Interviewer: The target is a cupin domain-containing protein from Actinomycetes: MSPPHAGLRAEVIEGTLPAGAAIAYDEPPVPGLEQHLWLLQGRLRLTVQGDTHDLEPGDSLRFRLRGPSRFDCPGPTPARYVLTLVLP

The starting binder is a nanobody: QVQLQESGGGLVQPGGSLRLSCAASGSTFSILYMGWYRQAPGKQREQVATIFLGGLISYADSVKGRFTISRDNAKNTVYLQMNSLKPEDTAVYYCNALAKYDYEILGQSWGQGTQVTVSS

Backbone model:
Amino acid sequence: MSPPHAGLRAEVIEGTLPAGAAIAYDEPPVPGLEQHLWLLQGRLRLTVQGDTHDLEPGDSLRFRLRGPSRFDCPGPTPARYVLTLVLP
Amino acid sequence: QVQLQESGGGLVQPGGSLRLSCAASGSTFSILYMGWYRQAPGKQREQVATIFLGGLISYADSVKGRFTISRDNAKNTVYLQMNSLKPEDTAVYYCNALAKYDYEILGQSWGQGTQVTVSS
């Protein structure tokens, strides 16, 4: 078993959200979690702490999560993104 | 949605230990992270410990050095070993998880909670 790389404080996720779908998060996995999102395909609307960010392919956004958040894919195609999660 | 089943709560004296378990079940999925939140009566819910698929771990300051989160990937189960328990650890402990199927994010799931009571 290979141990985790020493000093790493980040996790990388690739995900999709179907057209017209929305996912609401009651709590982040870690309060104050730093997220770096890169949108690869589709459109994505991200609502964090009451602020709404509309993203298009090629856009990136870096933010901290505290409290609820929401990801919406307005469509017409699915959103595909890469998300790096960094511990505070 | 992934279904989460918690166990291991109970009544324990100060200084004691408990081990919580949270097993994830459902259709084919990958668990991206699992963790624990707790809520005491009249207080805001707070993060306790979180473990990510890649092994990254985060603890609340109030439990560092006393609680240990671990994961059994073969069972899709996360454990919280709680040592040196204090009355302020009394709360309902909720498991949460984020899962995906293939690349599609399935959303955040919560367990029903398990009561931990630390009292003489």

Designer: Every structure and every effect on binding here is a computational prediction, not a measurement.

Interviewer: Is a binder with p.Leu32Phe, p.Gly55Val and p.Leu56Val likely to gain or lose affinity?

Designer: Likely to lose a great deal, so the starting design remains our reference. There, Leu32 in CDR1 rests against target Ile13, while in CDR2, Gly55 grazes target Glu11 and Leu56 covers target Arg9, Ala10 and Leu87. The variant cannot be placed reliably, leaving the cause unclear.

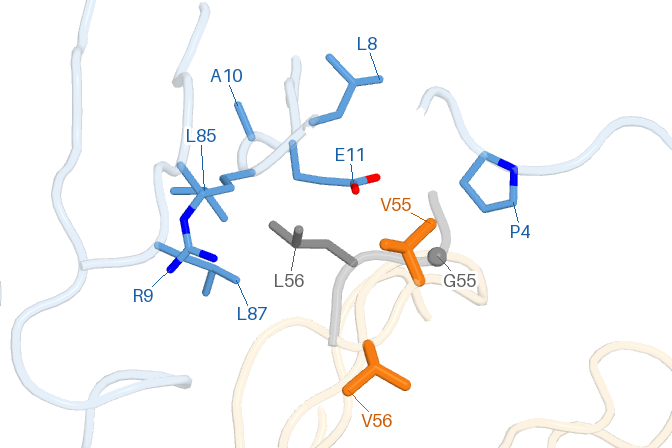
p.Leu56Val and p.Gly55Val overlaid on the reference pose, with old side chains gray, new ones orange and target residues, including Arg9, Glu11 and Leu87, blue. Dashes in these pictures mark polar contacts in a single prediction; the text goes by what most predictions agree on, which may be fewer bonds.

Interviewer: If the binder carried p.Ser58Tyr, p.Gly107Met and p.Gln108Lys, would binding get stronger?

Designer: No, it is predicted to weaken sharply. In the reference, Ser58 touches target Val30 and Leu87, Gly107 skims target Ile23, and Gln108 in CDR3 hydrogen-bonds to the target backbone at Asp26 and Glu27. Lysine may not reproduce that bonding, but no dependable pose emerges to show it.

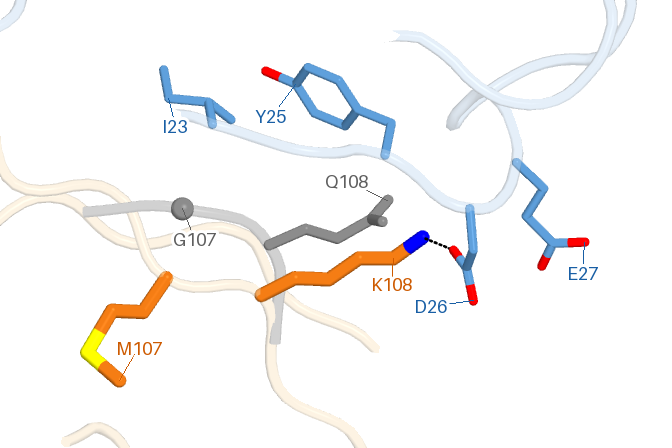
p.Gln108Lys and p.Gly107Met beside target Ile23, Tyr25, Asp26 and Glu27.

Interviewer: Gain, loss or no change from p.Phe52Asp, p.Leu53Phe and p.Leu98Phe?

Designer: A large predicted loss, with no trustworthy pose. The reference's Phe52, in CDR2, nestles among target Glu11, Pro29, Val30 and Leu85. Binder Leu53 brushes target Glu11, and Leu98 meets target Tyr25. Aspartate in a largely nonpolar patch beside a glutamate is plausibly costly, though the other substitutions may contribute.

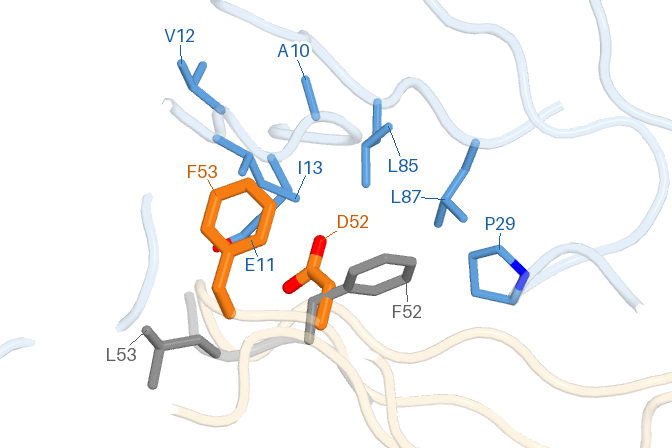
p.Phe52Asp and p.Leu53Phe overlaid on the reference pose near target Glu11, Pro29 and Leu85.

Interviewer: Are p.Leu32Thr, p.Phe52Thr and p.Glu104Asp bad news for binding?

Designer: Yes, very bad news in the prediction. All shorten binder side chains that touch the target, including Glu104, which lies against target Pro18. Lost packing is a reasonable guess, but the new contacts cannot be established.

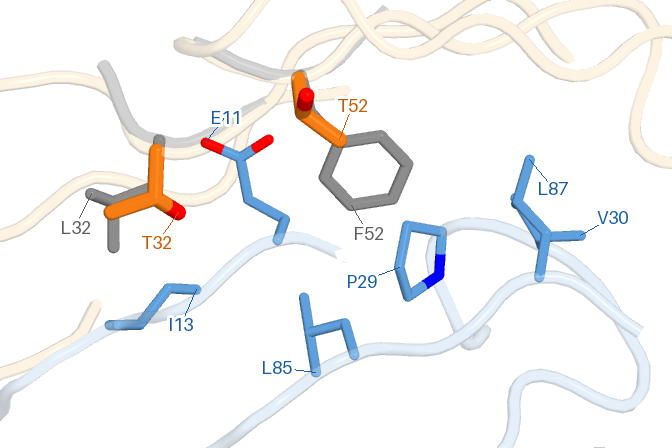
p.Phe52Thr and p.Leu32Thr overlaid on the reference pose near target Ile13, Pro29 and Val30.

Interviewer: Is affinity likely to rise or fall with p.Ser58Tyr, p.Lys100Gln and p.Tyr103Phe?

Designer: It is predicted to rise, and this design becomes the reference. Binder Tyr58 still touches target Val30 and Leu87. In CDR3, Gln100 keeps the hydrogen bond to target Glu14's backbone, and Phe103 keeps both its packing against that residue and its backbone bonds with target Thr16. Binder Glu104 gains a backbone bond to Thr16 too. No substitution earns sole credit, but Tyr58 is evidently tolerated here.

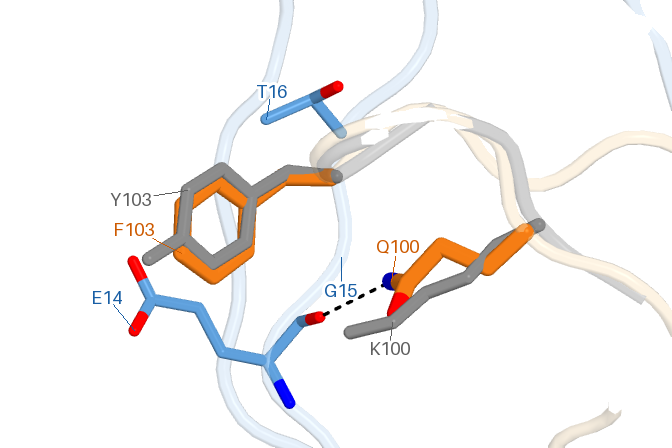
p.Tyr103Phe and p.Lys100Gln beside target Glu14, Gly15 and Thr16.

Interviewer: Would p.Glu104Arg strengthen binding?

Designer: No, modelled binding weakens. Arginine still lies against target Pro18, but its backbone loses the hydrogen bond to target Thr16. The longer, oppositely charged side chain may shift this stretch of CDR3.

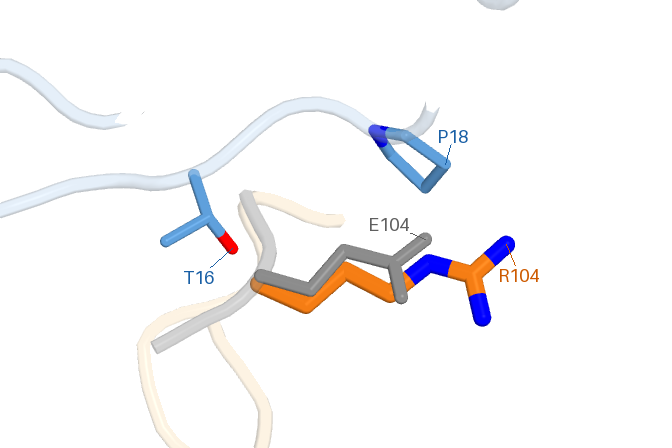
p.Glu104Arg beside target Thr16 and Pro18.

Interviewer: Gain, loss or no change from p.Ala99Val, p.Phe103Leu and p.Gln108Arg?

Designer: A large computed loss, without a credible pose. Binder Ala99 has no lasting target contact, but Phe103 lines the target's Glu14 to Thr16 strand, and Gln108 touches target Tyr25 while bonding to the backbone just beyond. Disturbing either of those sites could explain it.

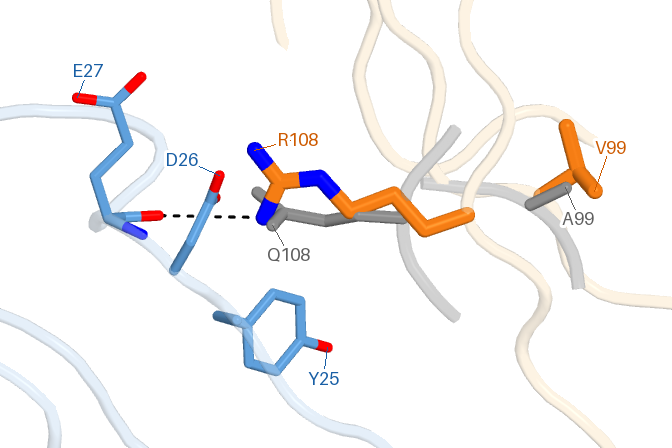
p.Gln108Arg and p.Ala99Val with target Tyr25, Asp26 and Glu27.

Interviewer: Do p.Leu32Ala, p.Leu53Lys and p.Ile105Met spell trouble for binding?

Designer: No, predicted binding improves, making this the reference. Binder Met105 trades isoleucine's contact with target Ile23 for Ile13, retaining target Gly15 and the backbone pairing with Thr16. Binder Ala32 now hardly reaches Ile13, Lys53 only grazes target Glu11, as leucine does, and Phe103 loses a bond to Thr16. Flexible methionine may take over packing that alanine gives up, though their effects are not separated.

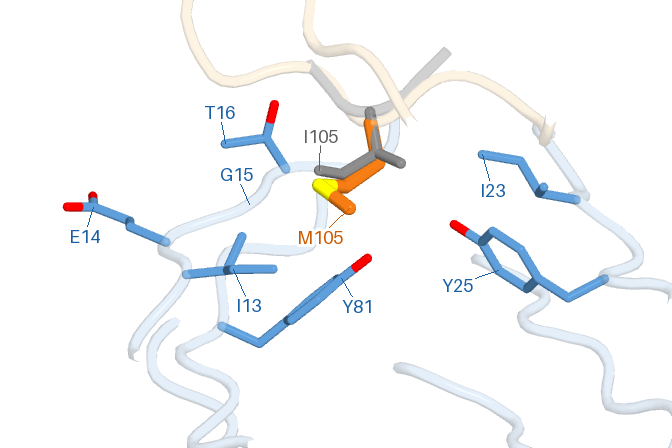
p.Ile105Met among target Ile13, Gly15, Thr16 and Ile23.

Interviewer: Are p.Phe52Asn, p.Ile57Phe and p.Leu106Ile likely to raise or lower affinity?

Designer: They are expected to lower it greatly. In the reference, Ile57 only skims target Leu87, and Leu106 target Ile23 and Tyr25. That makes exchanging the well-packed binder Phe52 for a small polar residue the main suspect, although the variant's placement is too uncertain to tell.

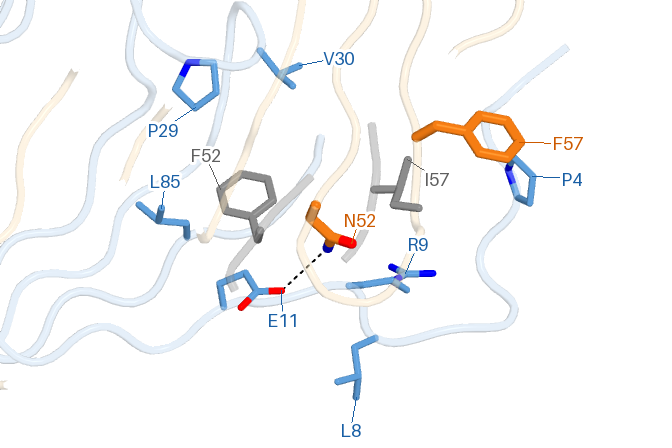
p.Phe52Asn and p.Ile57Phe near target Arg9, Glu11, Val30 and Leu85.

Interviewer: With p.Glu104Leu, p.Met105Trp and p.Gln108Asn, would the binder hold more tightly?

Designer: No, far more weakly, by prediction. Binder Leu104 still meets target Pro18, and Trp105 covers target Ile13, Gly15 and Ile23, but both lose their backbone bonds to target Thr16. The shorter Asn108 loses the bonds to target Asp26 and Glu27, and Phe103 leaves target Glu14. Extra bulk apparently cannot make up for those losses.

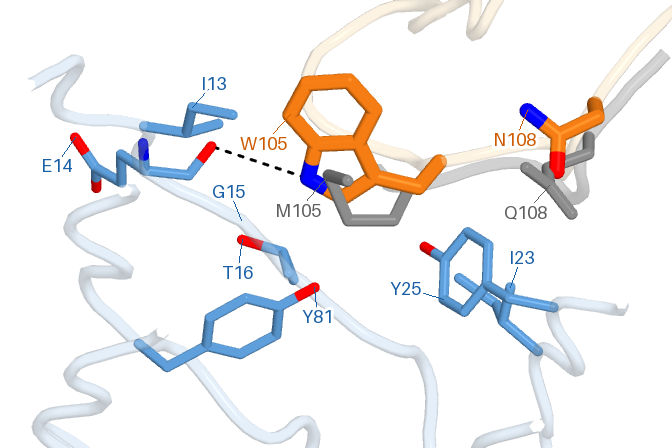
p.Met105Trp and p.Gln108Asn near target Ile13, Thr16, Ile23 and Tyr25.

Interviewer: Gain, loss or no change from p.Thr28Ser, p.Tyr101Arg and p.Asp102Gly?

Designer: A predicted gain, and all three join the reference. None of these CDR1 and CDR3 positions touches the target consistently, before or after, although binder Phe52 now also reaches target Leu87. The effect may be indirect, perhaps through loop shape.

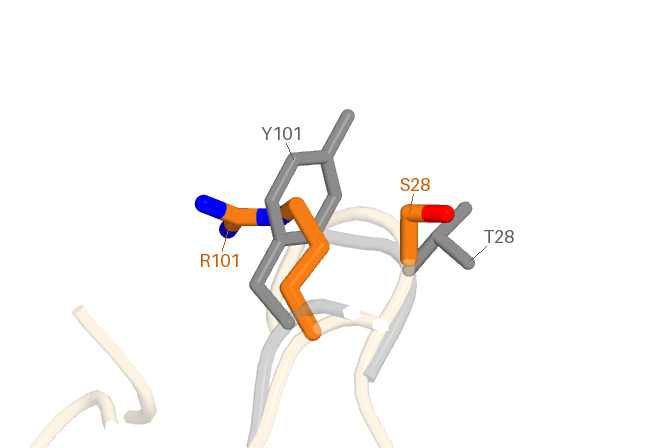
p.Thr28Ser and p.Tyr101Arg, with no target residue close enough to draw.

Interviewer: Are p.Tyr33Asn, p.Leu98Val and p.Gln100Asn bad for binding?

Designer: Yes, the computed setback is severe, and no reliable pose remains. In the reference, Tyr33 meets target Pro29, Leu98 meets target Tyr25, and Gln100 bonds to target Glu14's backbone. Each replacement is shorter and may fail to reach its partner.

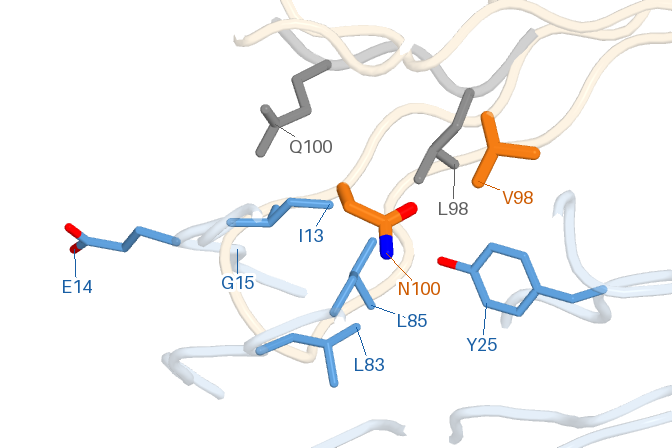
p.Gln100Asn and p.Leu98Val overlaid on the reference pose near target Glu14 and Tyr25.

Interviewer: Is a design with p.Phe52Tyr, p.Met105His and p.Gly107Asn likely to gain or lose affinity?

Designer: It is predicted to lose heavily. Binder His105 forms a hydrogen bond to target Tyr81, and Asn107 to target Ala24's backbone. However, His105 gives up methionine's packing and backbone pairing, Tyr52 loses target Pro29 and Leu87, and binder Gln100 and Trp110 lose their hydrogen bonds. The new contacts seem poor compensation.

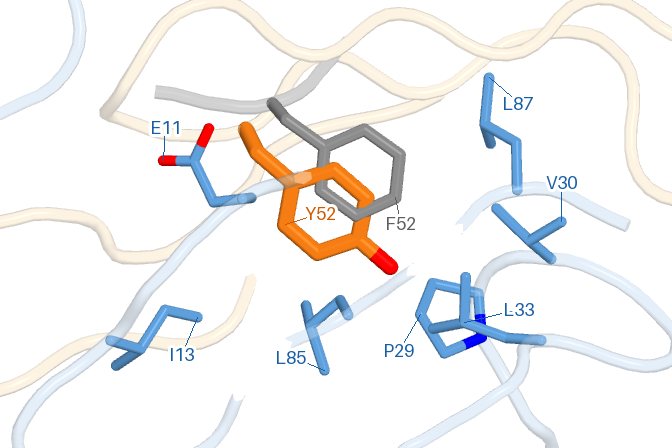
p.Phe52Tyr among target Glu11, Pro29, Val30, Leu85 and Leu87.

Interviewer: Would binding get stronger with p.Gly54Lys?

Designer: No, it is expected to stay about the same, so the reference keeps glycine. This CDR2 position retains its backbone bond to target Glu11 and adds packing against it, without a salt bridge. Meanwhile binder Phe52 loses target Leu87, so the changes may cancel.

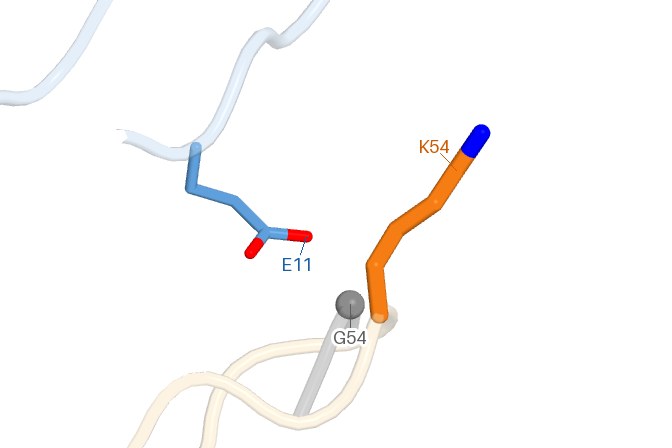
p.Gly54Lys beside target Glu11.

Interviewer: Gain, loss or no change from p.Ser30Thr?

Designer: A computed gain, carried into the reference. Neither serine nor threonine at this CDR1 position stays in touch with the target, so the contacts do not explain it.

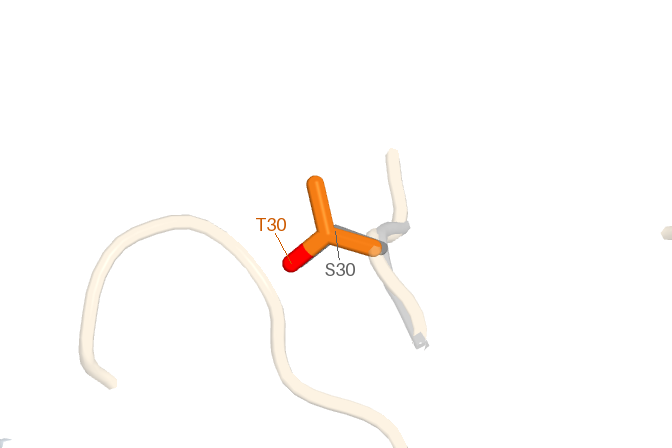
p.Ser30Thr, with no target residue near enough to show.

Interviewer: Is p.Phe52Met bad news for binding?

Designer: Yes, predicted binding weakens. Methionine keeps target Glu11, Leu85 and Leu87 but loses Pro29 and Val30. This substitution isolates the position, and suggests that being hydrophobic is not enough: phenylalanine's broad ring seems to span both sides of the patch.

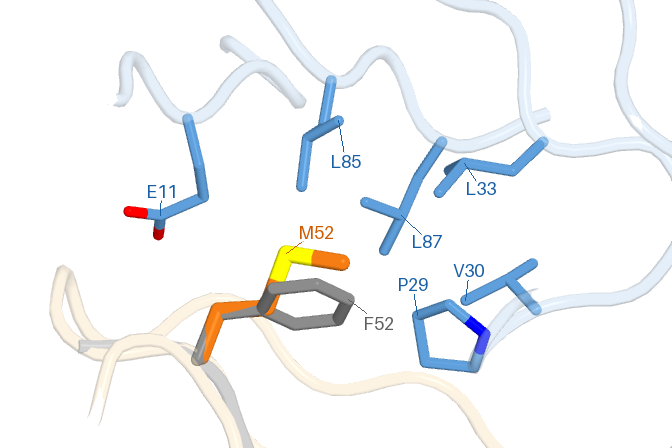
p.Phe52Met among target Glu11, Pro29, Val30, Leu85 and Leu87.

Interviewer: Is p.Tyr33Leu likely to raise or lower affinity?

Designer: It is predicted to lower it. In CDR1, leucine keeps target Pro29 but misses Leu85. Binder Thr50 and Tyr58 gain some packing, yet Ala32 loses target Ile13, and framework Tyr37 and Gln47 lose bonds to the target backbone at Glu27 and Pro28, respectively. Tyrosine's reach may help seat the surrounding surface.

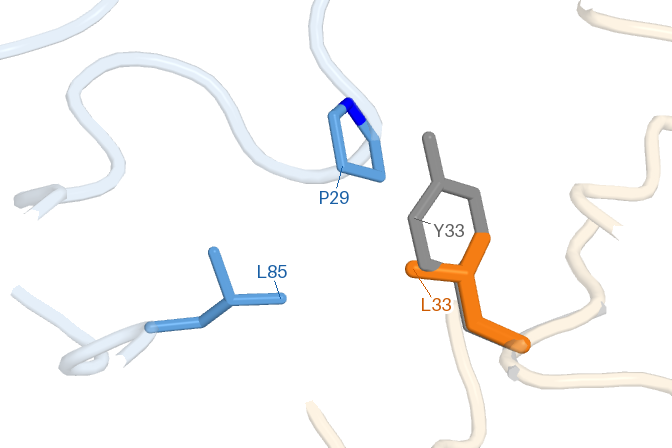
p.Tyr33Leu beside target Pro29 and Leu85.

Interviewer: Which design is best overall?

Designer: The reference that gains p.Ser30Thr, with this sequence: QVQLQESGGGLVQPGGSLRLSCAASGSSFTIAYMGWYRQAPGKQREQVATIFKGGLIYYADSVKGRFTISRDNAKNTVYLQMNSLKPEDTAVYYCNALAQRGFEMLGQSWGQGTQVTVSS

It also carries p.Thr28Ser, p.Leu32Ala, p.Leu53Lys, p.Ser58Tyr, p.Lys100Gln, p.Tyr101Arg, p.Asp102Gly, p.Tyr103Phe and p.Ile105Met. Its predicted binding is far better than the starting design's, and its interface is modelled with confidence.

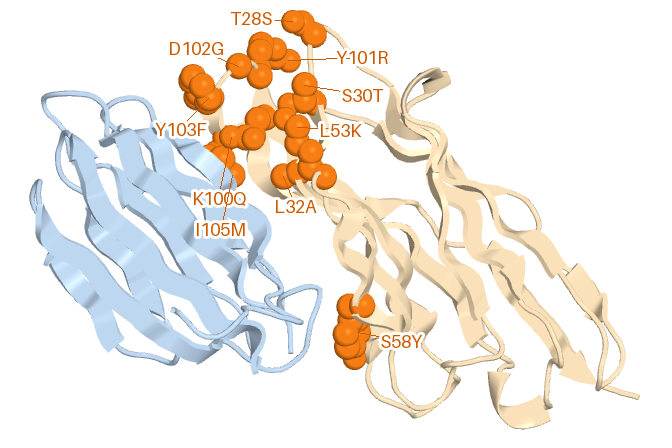
The final complex, with the target pale blue, the binder pale orange and side chains that differ from the start as orange spheres.

Interviewer: What does this target want from a binder?

Designer: The predictions favor aromatic rings against target Pro29 and Leu85: Phe52 and Tyr33 each outperform a nonaromatic replacement made alone. They also favor a CDR3 whose backbone pairs with target Thr16, with Glu104 preferred to arginine. Evidence from combined substitutions supports Phe103 and a flexible, nonpolar Met105 along that strand, Leu98 against target Tyr25, and glutamines at 100 and 108 reaching the target backbone.

Around these, binder Leu56 covers target Arg9 to Glu11, framework Arg45 forms a salt bridge with target Glu27, and framework Tyr37, Gln47 and Trp110 hold the same target loop, though no substitution probes those framework positions.

The predictions argue against small or polar replacements for Phe52, shortening side chains that reach the target backbone, and trading the Thr16 pairing for extra bulk or new side-chain hydrogen bonds.